# Minibinder mutations against D-glycero-beta-D-manno-heptose 1-phosphate adenylyltransferase

The target is D-glycero-beta-D-manno-heptose 1-phosphate adenylyltransferase.

Target sequence: MSKEKIKTIRELKKIAENLKKQNKRIVTTNGVFDILHMGHLRYLQEAKKLGDILIVAINSDSSVRKIKGPKRPLNNENDRAEMLASLQCIDFVAIFDEENPIKFLEEVKPDVHAKGGDYKMSQIIEKGTVEKNNGKIVLIPMVKGYSTTEFINKIIDAYRKQ

Starting binder: DKPREELKKWIEEVAVGFGEKHKKIFEKEAAKLLKLFDKYVAKFLKDPNNEKIAEELKDAIYFILAQASKIASKIKLKAREEEKKEKKS

In silico complex, binder last:
């Protein structure tokens, strides 16, 4: 069931082409999604509202190690993909090996690519790729209080103040 | 213990929407994660300014959050499979 949502980029190209013929609005987003929390869920639910189909592209384990270093990811790519696929709001999940989603976006050609509202538009290197294919970037407002790093630091600080 | 209760609350939020059966399964697993947390907190409280020990506690909390998400996702998948079987029957 949920594993059926996990597709190769080649499979997604064909799926996206067929969905566009059905006049379905395709939304994408990307990220590591190593530790899923309610902030991610609310973000993904808002992204789904931007269209009919939500496709999430996640970094492979090797991609994460290049970006975050050798201690990451805590959850391997198959577990991360399966955890996302378990969410009702997500229709498909893809894994990419590159350090950015540009190749994935070139193949899928979404109508909307969603990013967190904490990004500056100049930091979104995939913007050109999305707009070239007549899509647009939509920023989703940041959900306060769900930074894993901030939460963990608050726990450390609270015990030090005791 | 306020920091412990905040972690427990954070963990339990990933199980929002579970039925009673699956919530109890998750709570049993969450209790094991909180025991692990308590072990690392006890070590940290003995020497709270030791940065190595602080890093060990941070790493443990990361692990706990990852495990809670993983467990909740597996429970969600099992619950959906059970629902599918009931609809076929």
């Amino acid at each position: 069931m949920s594993k059926e949502k996990i597709k190769t980029i080649r499979e997604l190209k064909k799926i996206a082409e067929n969905l566009k013929k059905q006049n379905k609005r395709i939304v994408t987003t990307n990220g590591v999604f190593d530790i899923l929390h309610m902030g991610h869920l609310r973000y993904l639910q808002e992204a789904k509202k931007l269209g009919d189909i939500l496709i999430v592209a996640i970094n492979s384990d090797s991609s994460v190690r290049k970006i975050k270093g050798p201690k990451r990811p805590l959850n391997n790519e198959n577990d991360r993909a399966e955890m996302l696929a378990s969410l009702q709001c997500i229709d498909f999940v893809a894994i990419f090996d590159e350090e950015n989603p540009i190749k994935f976006l070139e193949e899928v050609k979404p109508d909307v690519h969603a990013k967190g509202g904490d990004y500056k538009m100049s930091q979104i290197i995939e913007k050109g790729t999305v707009e070239k294919n007549n899509g647009k970037i939509v920023l989703i407002p940041m959900v306060k209080g769900y930074s894993t790093t901030e939460f963990i630091n608050k726990i450390i600080d609270a015990y030090r103040k005791q | 213990d306020k920091p412990r209760e905040e972690l427990k609350k954070w963990i339990e939020e990933v199980a929002v929407g579970f039925g009673e059966k699956h919530k109890k399964i998750f709570e049993k697993e969450a209790a094991k994660l909180l025991k692990l947390f308590d072990k690392y907190v006890a070590k940290f409280l003995k020497d709270p300014n030791n940065e190595k020990i602080a890093e060990e506690l941070k790493d443990a909390i990361y692990f706990i959050l990852a495990q809670a998400s993983k467990i909740a996702s597996k429970i969600k998948l099992k619950a959906r499979e059970e629902e599918k079987k009931e609809k076929k029957s």

All structures and changes in binding described here are computed predictions, with no measurement behind them.

## 1. A54→E

A54→E, in binder helix 3, leaves the modelled interaction about as strong as at the start. The alanine only grazes target I156 and R160, whereas the longer glutamate rests against I156 and forms a salt bridge with R160. However, that arginine loses its contacts with binder F44, P48 and E51, so the new pairing appears merely to replace existing ones. The starting design is kept.

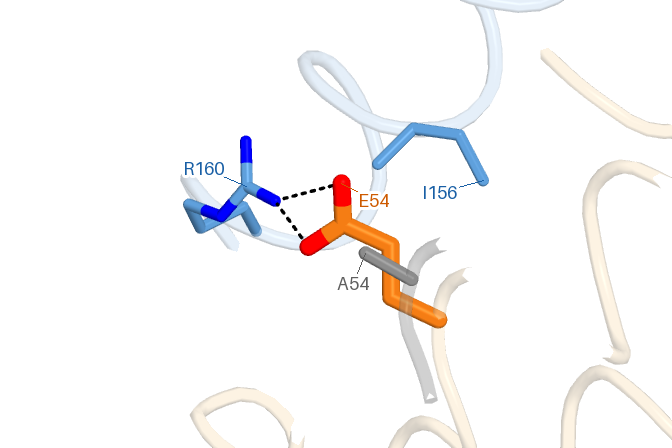
Binder A54→E beside target I156 and R160, with the old side chain in gray, the new one in orange and target residues in blue. Here and below, any dashes link polar atoms that lie close in one sampled model; only those that persist from model to model count as bonds in the text.

## 2. E6→R/L7→N/L77→F

The mutant E6→R/L7→N/L77→F comes out far behind the starting design in the prediction and is dropped. Originally, binder E6 and L7 lie against target F151, while binder L77 meets target S2, E82 and S86. The mutant cannot be placed reliably, so its contacts are unknown. A polar asparagine may cover the F151 ring less well than leucine, but any of the mutations could be responsible.

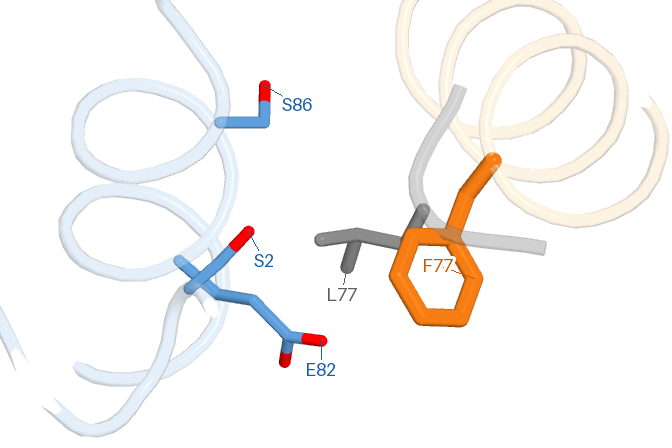
Binder L77→F with target S2, E82 and S86.

## 3. D1→I/W10→T/R80→S

With D1→I/W10→T/R80→S, the modelled interaction gets weaker, and the starting design stays. Before the change, binder D1 hydrogen-bonds to target Y159, binder W10 sits against target H37 and F151, and binder R80 hydrogen-bonds to the backbone of target S86. No dependable arrangement emerges afterward. Isoleucine has no polar side-chain group, and threonine and serine are much shorter than the residues they replace, so each site could plausibly suffer.

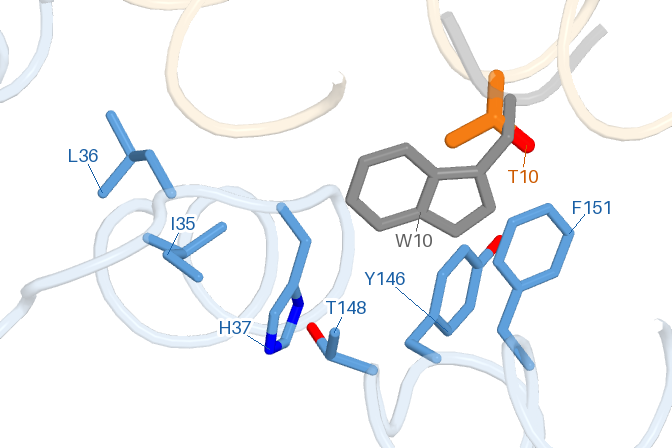
Binder W10→T among target residues including H37, Y146 and F151.

## 4. I61→F/S73→L/L77→T

I61→F/S73→L/L77→T, all in binder helix 3, is predicted to destabilize the complex and is not retained. In the starting design, binder I61 touches target I152 and I155, binder S73 touches target M83, and binder L77 reaches target S2, E82 and S86. Extra bulk at 61 and 73 might crowd the target's helices, though the mutant's position is too uncertain to tell.

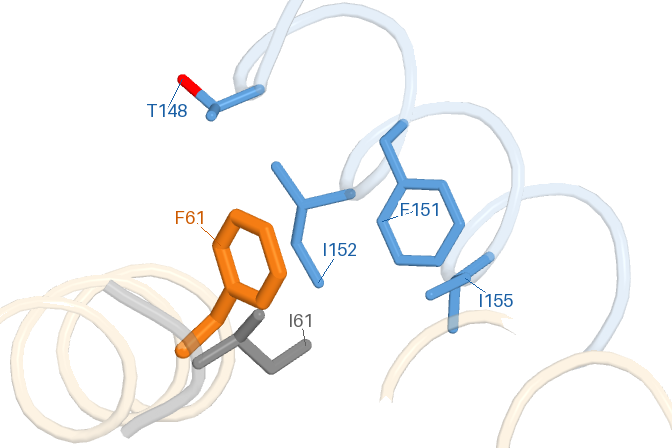
Binder I61→F with target T148, F151, I152 and I155.

## 5. E6→Y/F37→A/S69→F

The modelled interface deteriorates with E6→Y/F37→A/S69→F, so the starting sequence remains the best design so far. There, binder E6 contacts target F151, binder F37 in helix 2 covers target I155 and Y159, and binder S69 hydrogen-bonds to the backbone of target L36. The mutations remove the ring at 37 and the hydroxyl at 69. Either loss could matter, but there is no trustworthy model of the new contacts.

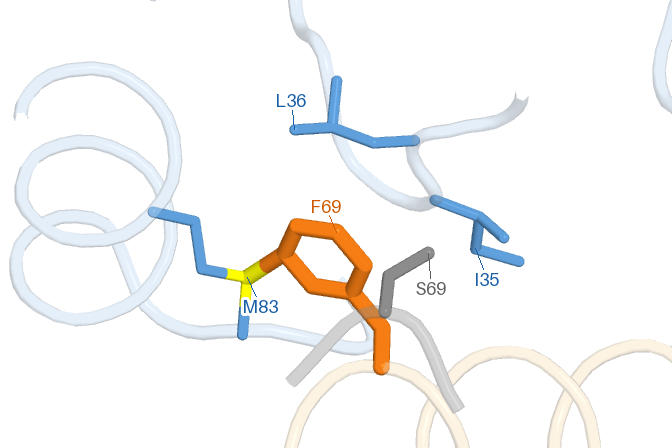
Binder S69→F with target I35, L36 and M83.

## 6. V14→L

V14→L, in binder helix 1, comes out ahead in the prediction and becomes the best design so far. Valine only brushes target L36, and leucine lightly touches both L36 and H37. Elsewhere, binder A66 gains contact with target L74, while binder Y62 leaves target I35 and binder S69 loses its hydrogen bond to target L36. The longer hydrophobic side chain may adjust how the helices sit, but these mixed changes do not clearly explain the gain.

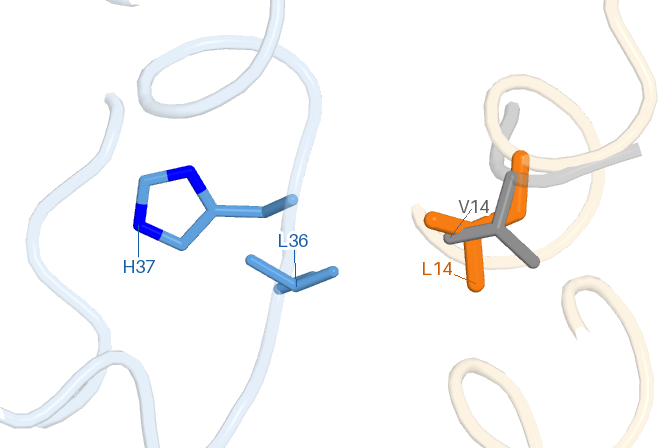
Binder V14→L with target L36 and H37.

## 7. W10→F

Adding W10→F to the L14 design makes the modelled interaction weaker, so tryptophan stays. Binder W10, in helix 1, spans target H37, Y146 and F151, and the smaller phenylalanine no longer reaches Y146. Binder E13 also loses its hydrogen bond to that tyrosine, and binder E6 comes away from target F151. The broad indole ring seems to help hold this stretch of helix against the target.

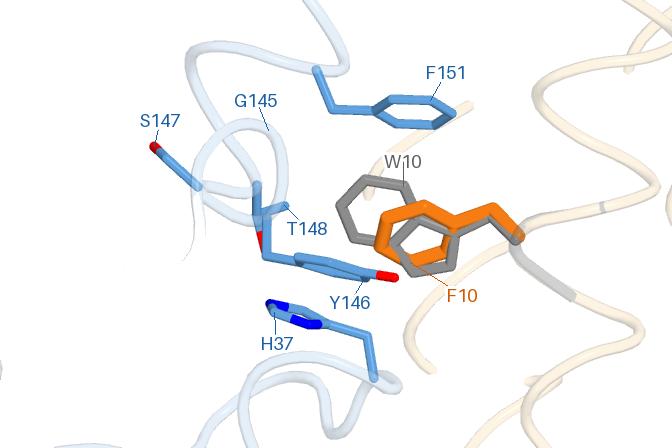
Binder W10→F with target H37, Y146, T148 and F151 among its neighbours.

## 8. W10→L/Y62→E/A68→M

W10→L/Y62→E/A68→M is predicted to destabilize the complex greatly and is discarded. Binder L10 keeps target F151 but gives up H37 and Y146. At binder position 62, glutamate trades the tyrosine's contact with target T148 and hydrogen bond to T149 for a salt bridge with target R72. Neither residue at 68 makes lasting contact with the target. Losing the indole is a plausible cause, given mutant 7, but the mutations are not separated here.

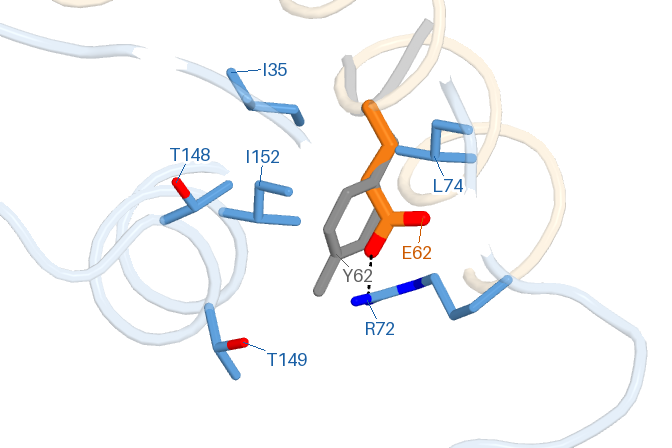
Binder Y62→E near target R72, L74, T148, T149 and I152.

## 9. P3→Q/Y62→E/K76→R

With P3→Q/Y62→E/K76→R, the modelled interaction gets much stronger, and these mutations join L14 in the best design so far. Binder Q3 keeps the proline's contacts with target I155 and Y159, adds A158 and hydrogen-bonds to Q162. Binder E62 again pairs with target R72 and stays against I152, giving up the tyrosine's other contacts. Where binder K76 simply touches target S86, arginine hydrogen-bonds to it and also reaches target L87.

New polar links spread along the interface may account for the gain, though no single mutation can be credited. Since Y62→E also appears in mutant 8, its companions evidently matter a great deal.

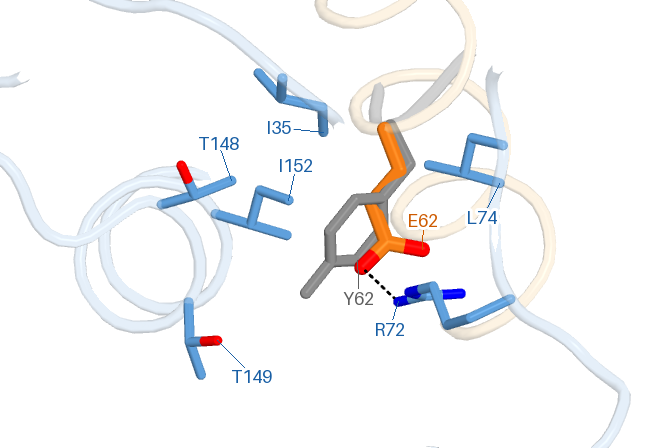
Binder Y62→E near target R72, L74, T148, T149 and I152.

## 10. W10→F/S73→A/K78→A

W10→F/S73→A/K78→A comes out about level with mutant 9 in the prediction and is not carried forward. Binder F10 keeps target H37, Y146 and F151 but loses T148. Binder A73 touches target M83 as serine does, and position 78 has no persistent target partner before or after. The contacts do not show why phenylalanine is tolerated here when it is costly in mutant 7.

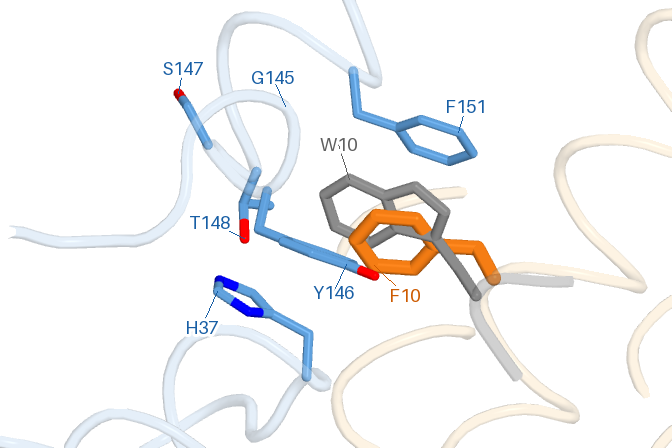
Binder W10→F with target H37, F151 and the loop from G145 to S147.

## 11. W10→F

When W10→F alone is made in mutant 9, the modelled interface deteriorates, and W10 is kept. The smaller ring again misses target T148, and binder E6 loses its contact with target F151. This supports a preference for the larger aromatic side chain and suggests that S73→A, K78→A or both offset the cost in mutant 10.

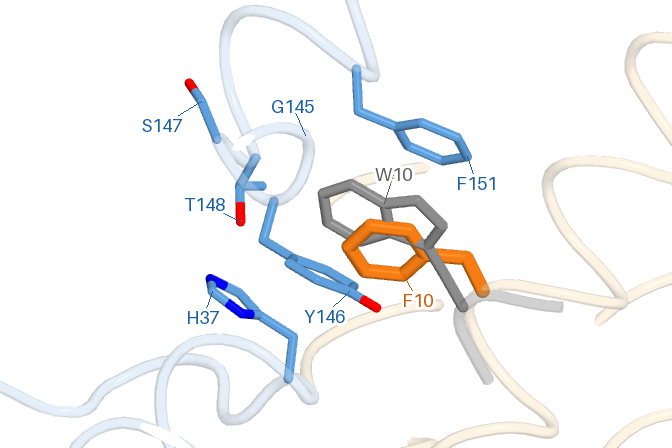
Binder W10→F beside target H37, Y146, T148 and F151.

## 12. E6→Q/W10→I/E51→W

E6→Q/W10→I/E51→W falls far behind the best design so far in the prediction and is set aside. In the parent, binder E6 and W10 share target F151, and binder E51 in helix 3 forms a salt bridge with target R160. How the mutant docks is unresolved. Isoleucine cannot match the flat face of an indole, and tryptophan at 51 has no charge to offer the arginine, so both may contribute.

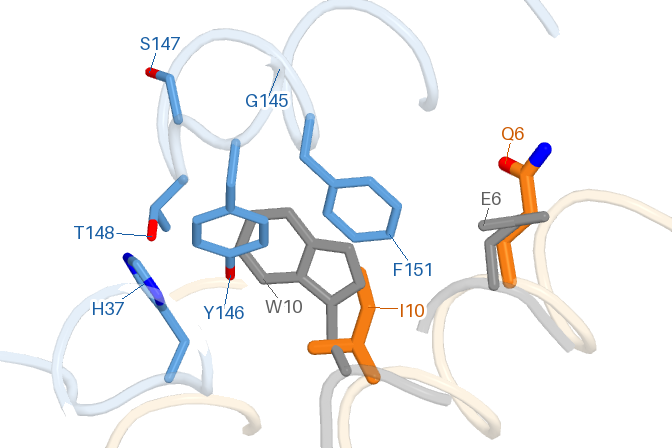
Binder E6→Q/W10→I near target H37, Y146, T148 and F151.

## 13. W10→F/I53→L/L77→F

The modelled interaction becomes much weaker with W10→F/I53→L/L77→F, leaving mutant 9 in place. Binder F10 loses target T148, and position 53 has no regular target contact either way. Binder F77 lies against target M1 and S2, abandoning the leucine's contacts with E82 and S86. Next door, binder R76 loses its hydrogen bond to target S86, while binder Q3 and L14 part from target I155 and L36, respectively. The drop exceeds that of W10→F alone, which suggests, without isolating it, that a rigid ring fits poorly at 77.

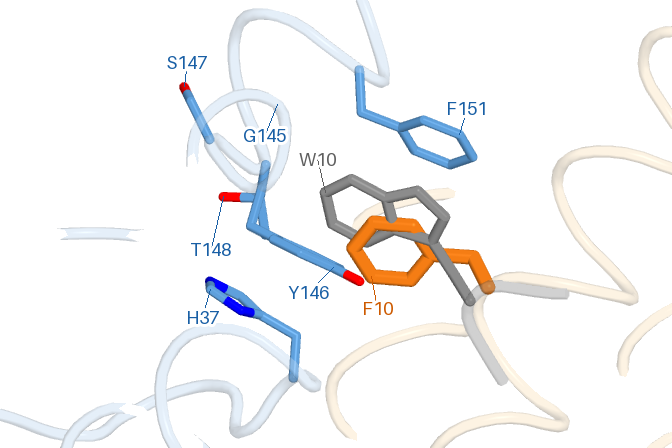
Binder W10→F among target residues including H37, Y146, T148 and F151.

## 14. W10→F/K28→A/S73→A

W10→F/K28→A/S73→A leaves the predicted stability of the complex essentially unchanged, so mutant 9 is retained. As in mutant 11, binder F10 loses target T148 and binder E6 loses target F151. Binder position 28, in helix 2, makes no sustained contact, and binder A73 stays on target M83. Both mutants that tolerate F10 carry S73→A, perhaps because alanine favors a helix more than serine does, but that mutation is never tested alone.

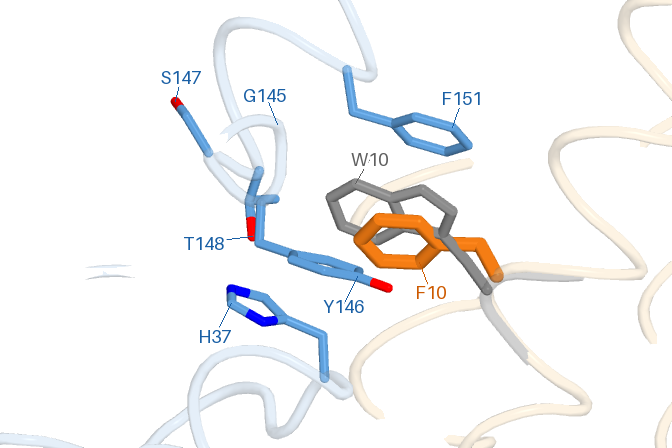
Binder W10→F with nearby target H37, Y146, T148 and F151.

## 15. D1→W/W10→F/E13→Y

With D1→W/W10→F/E13→Y, the modelled interface deteriorates sharply, and the mutant is dropped. In the best design so far, binder D1 hydrogen-bonds to target Y159, and binder E13 touches target M38 and hydrogen-bonds to Y146. Bulky rings in place of these acids may compound the cost of F10, although the mutant has no reliable placement to confirm this.

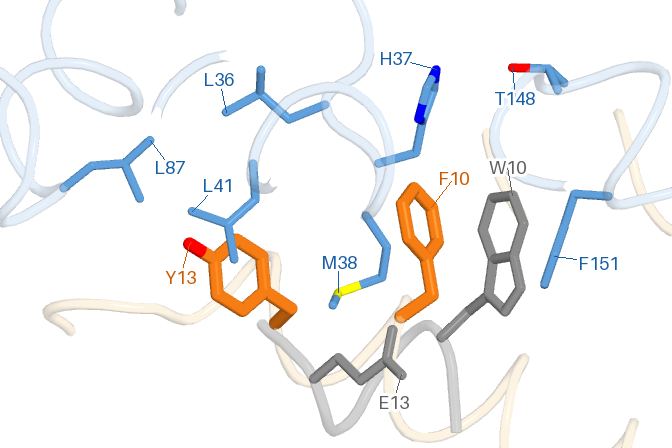
Binder W10→F/E13→Y near target H37, M38, L41 and F151.

## The resulting design and what the target favors

Mutant 9 is the best design overall. It carries P3→Q/V14→L/Y62→E/K76→R, has a confidently modelled interface, and comes out far ahead of the start in the prediction.

Final binder: DKQREELKKWIEELAVGFGEKHKKIFEKEAAKLLKLFDKYVAKFLKDPNNEKIAEELKDAIEFILAQASKIASKIRLKAREEEKKEKKS

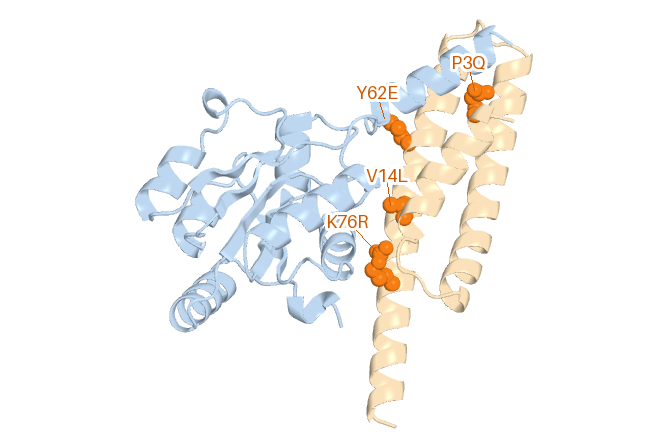
The whole final complex, with the target in pale blue, the binder in pale orange and side chains that differ from the start as orange spheres.

The predictions favor a binder that covers target F151, I152, I155, I156 and Y159 with hydrophobic side chains, here binder L7, F37, V41, F44, L45, L57 and I61. The clearest individual preferences are for tryptophan over phenylalanine at binder position 10, spanning target H37, Y146, T148 and F151, and for leucine over valine at 14, beside target L36.

Around this core, the favored design has long polar side chains. Binder Q3, E62 and R76, supported only as a set, reach target Q162, R72 and S86, respectively. Binder E51 already pairs with target R160, and offering that arginine another glutamate brings no predicted gain.

The predictions argue most directly against shrinking binder W10. Less certainly, since the evidence comes from combined mutations, they disfavor replacing binder L77, removing hydrophobic bulk at 7 or 37, enlarging 61, 69 or 73, and exchanging the acids at 1, 13 or 51 for bulky uncharged residues.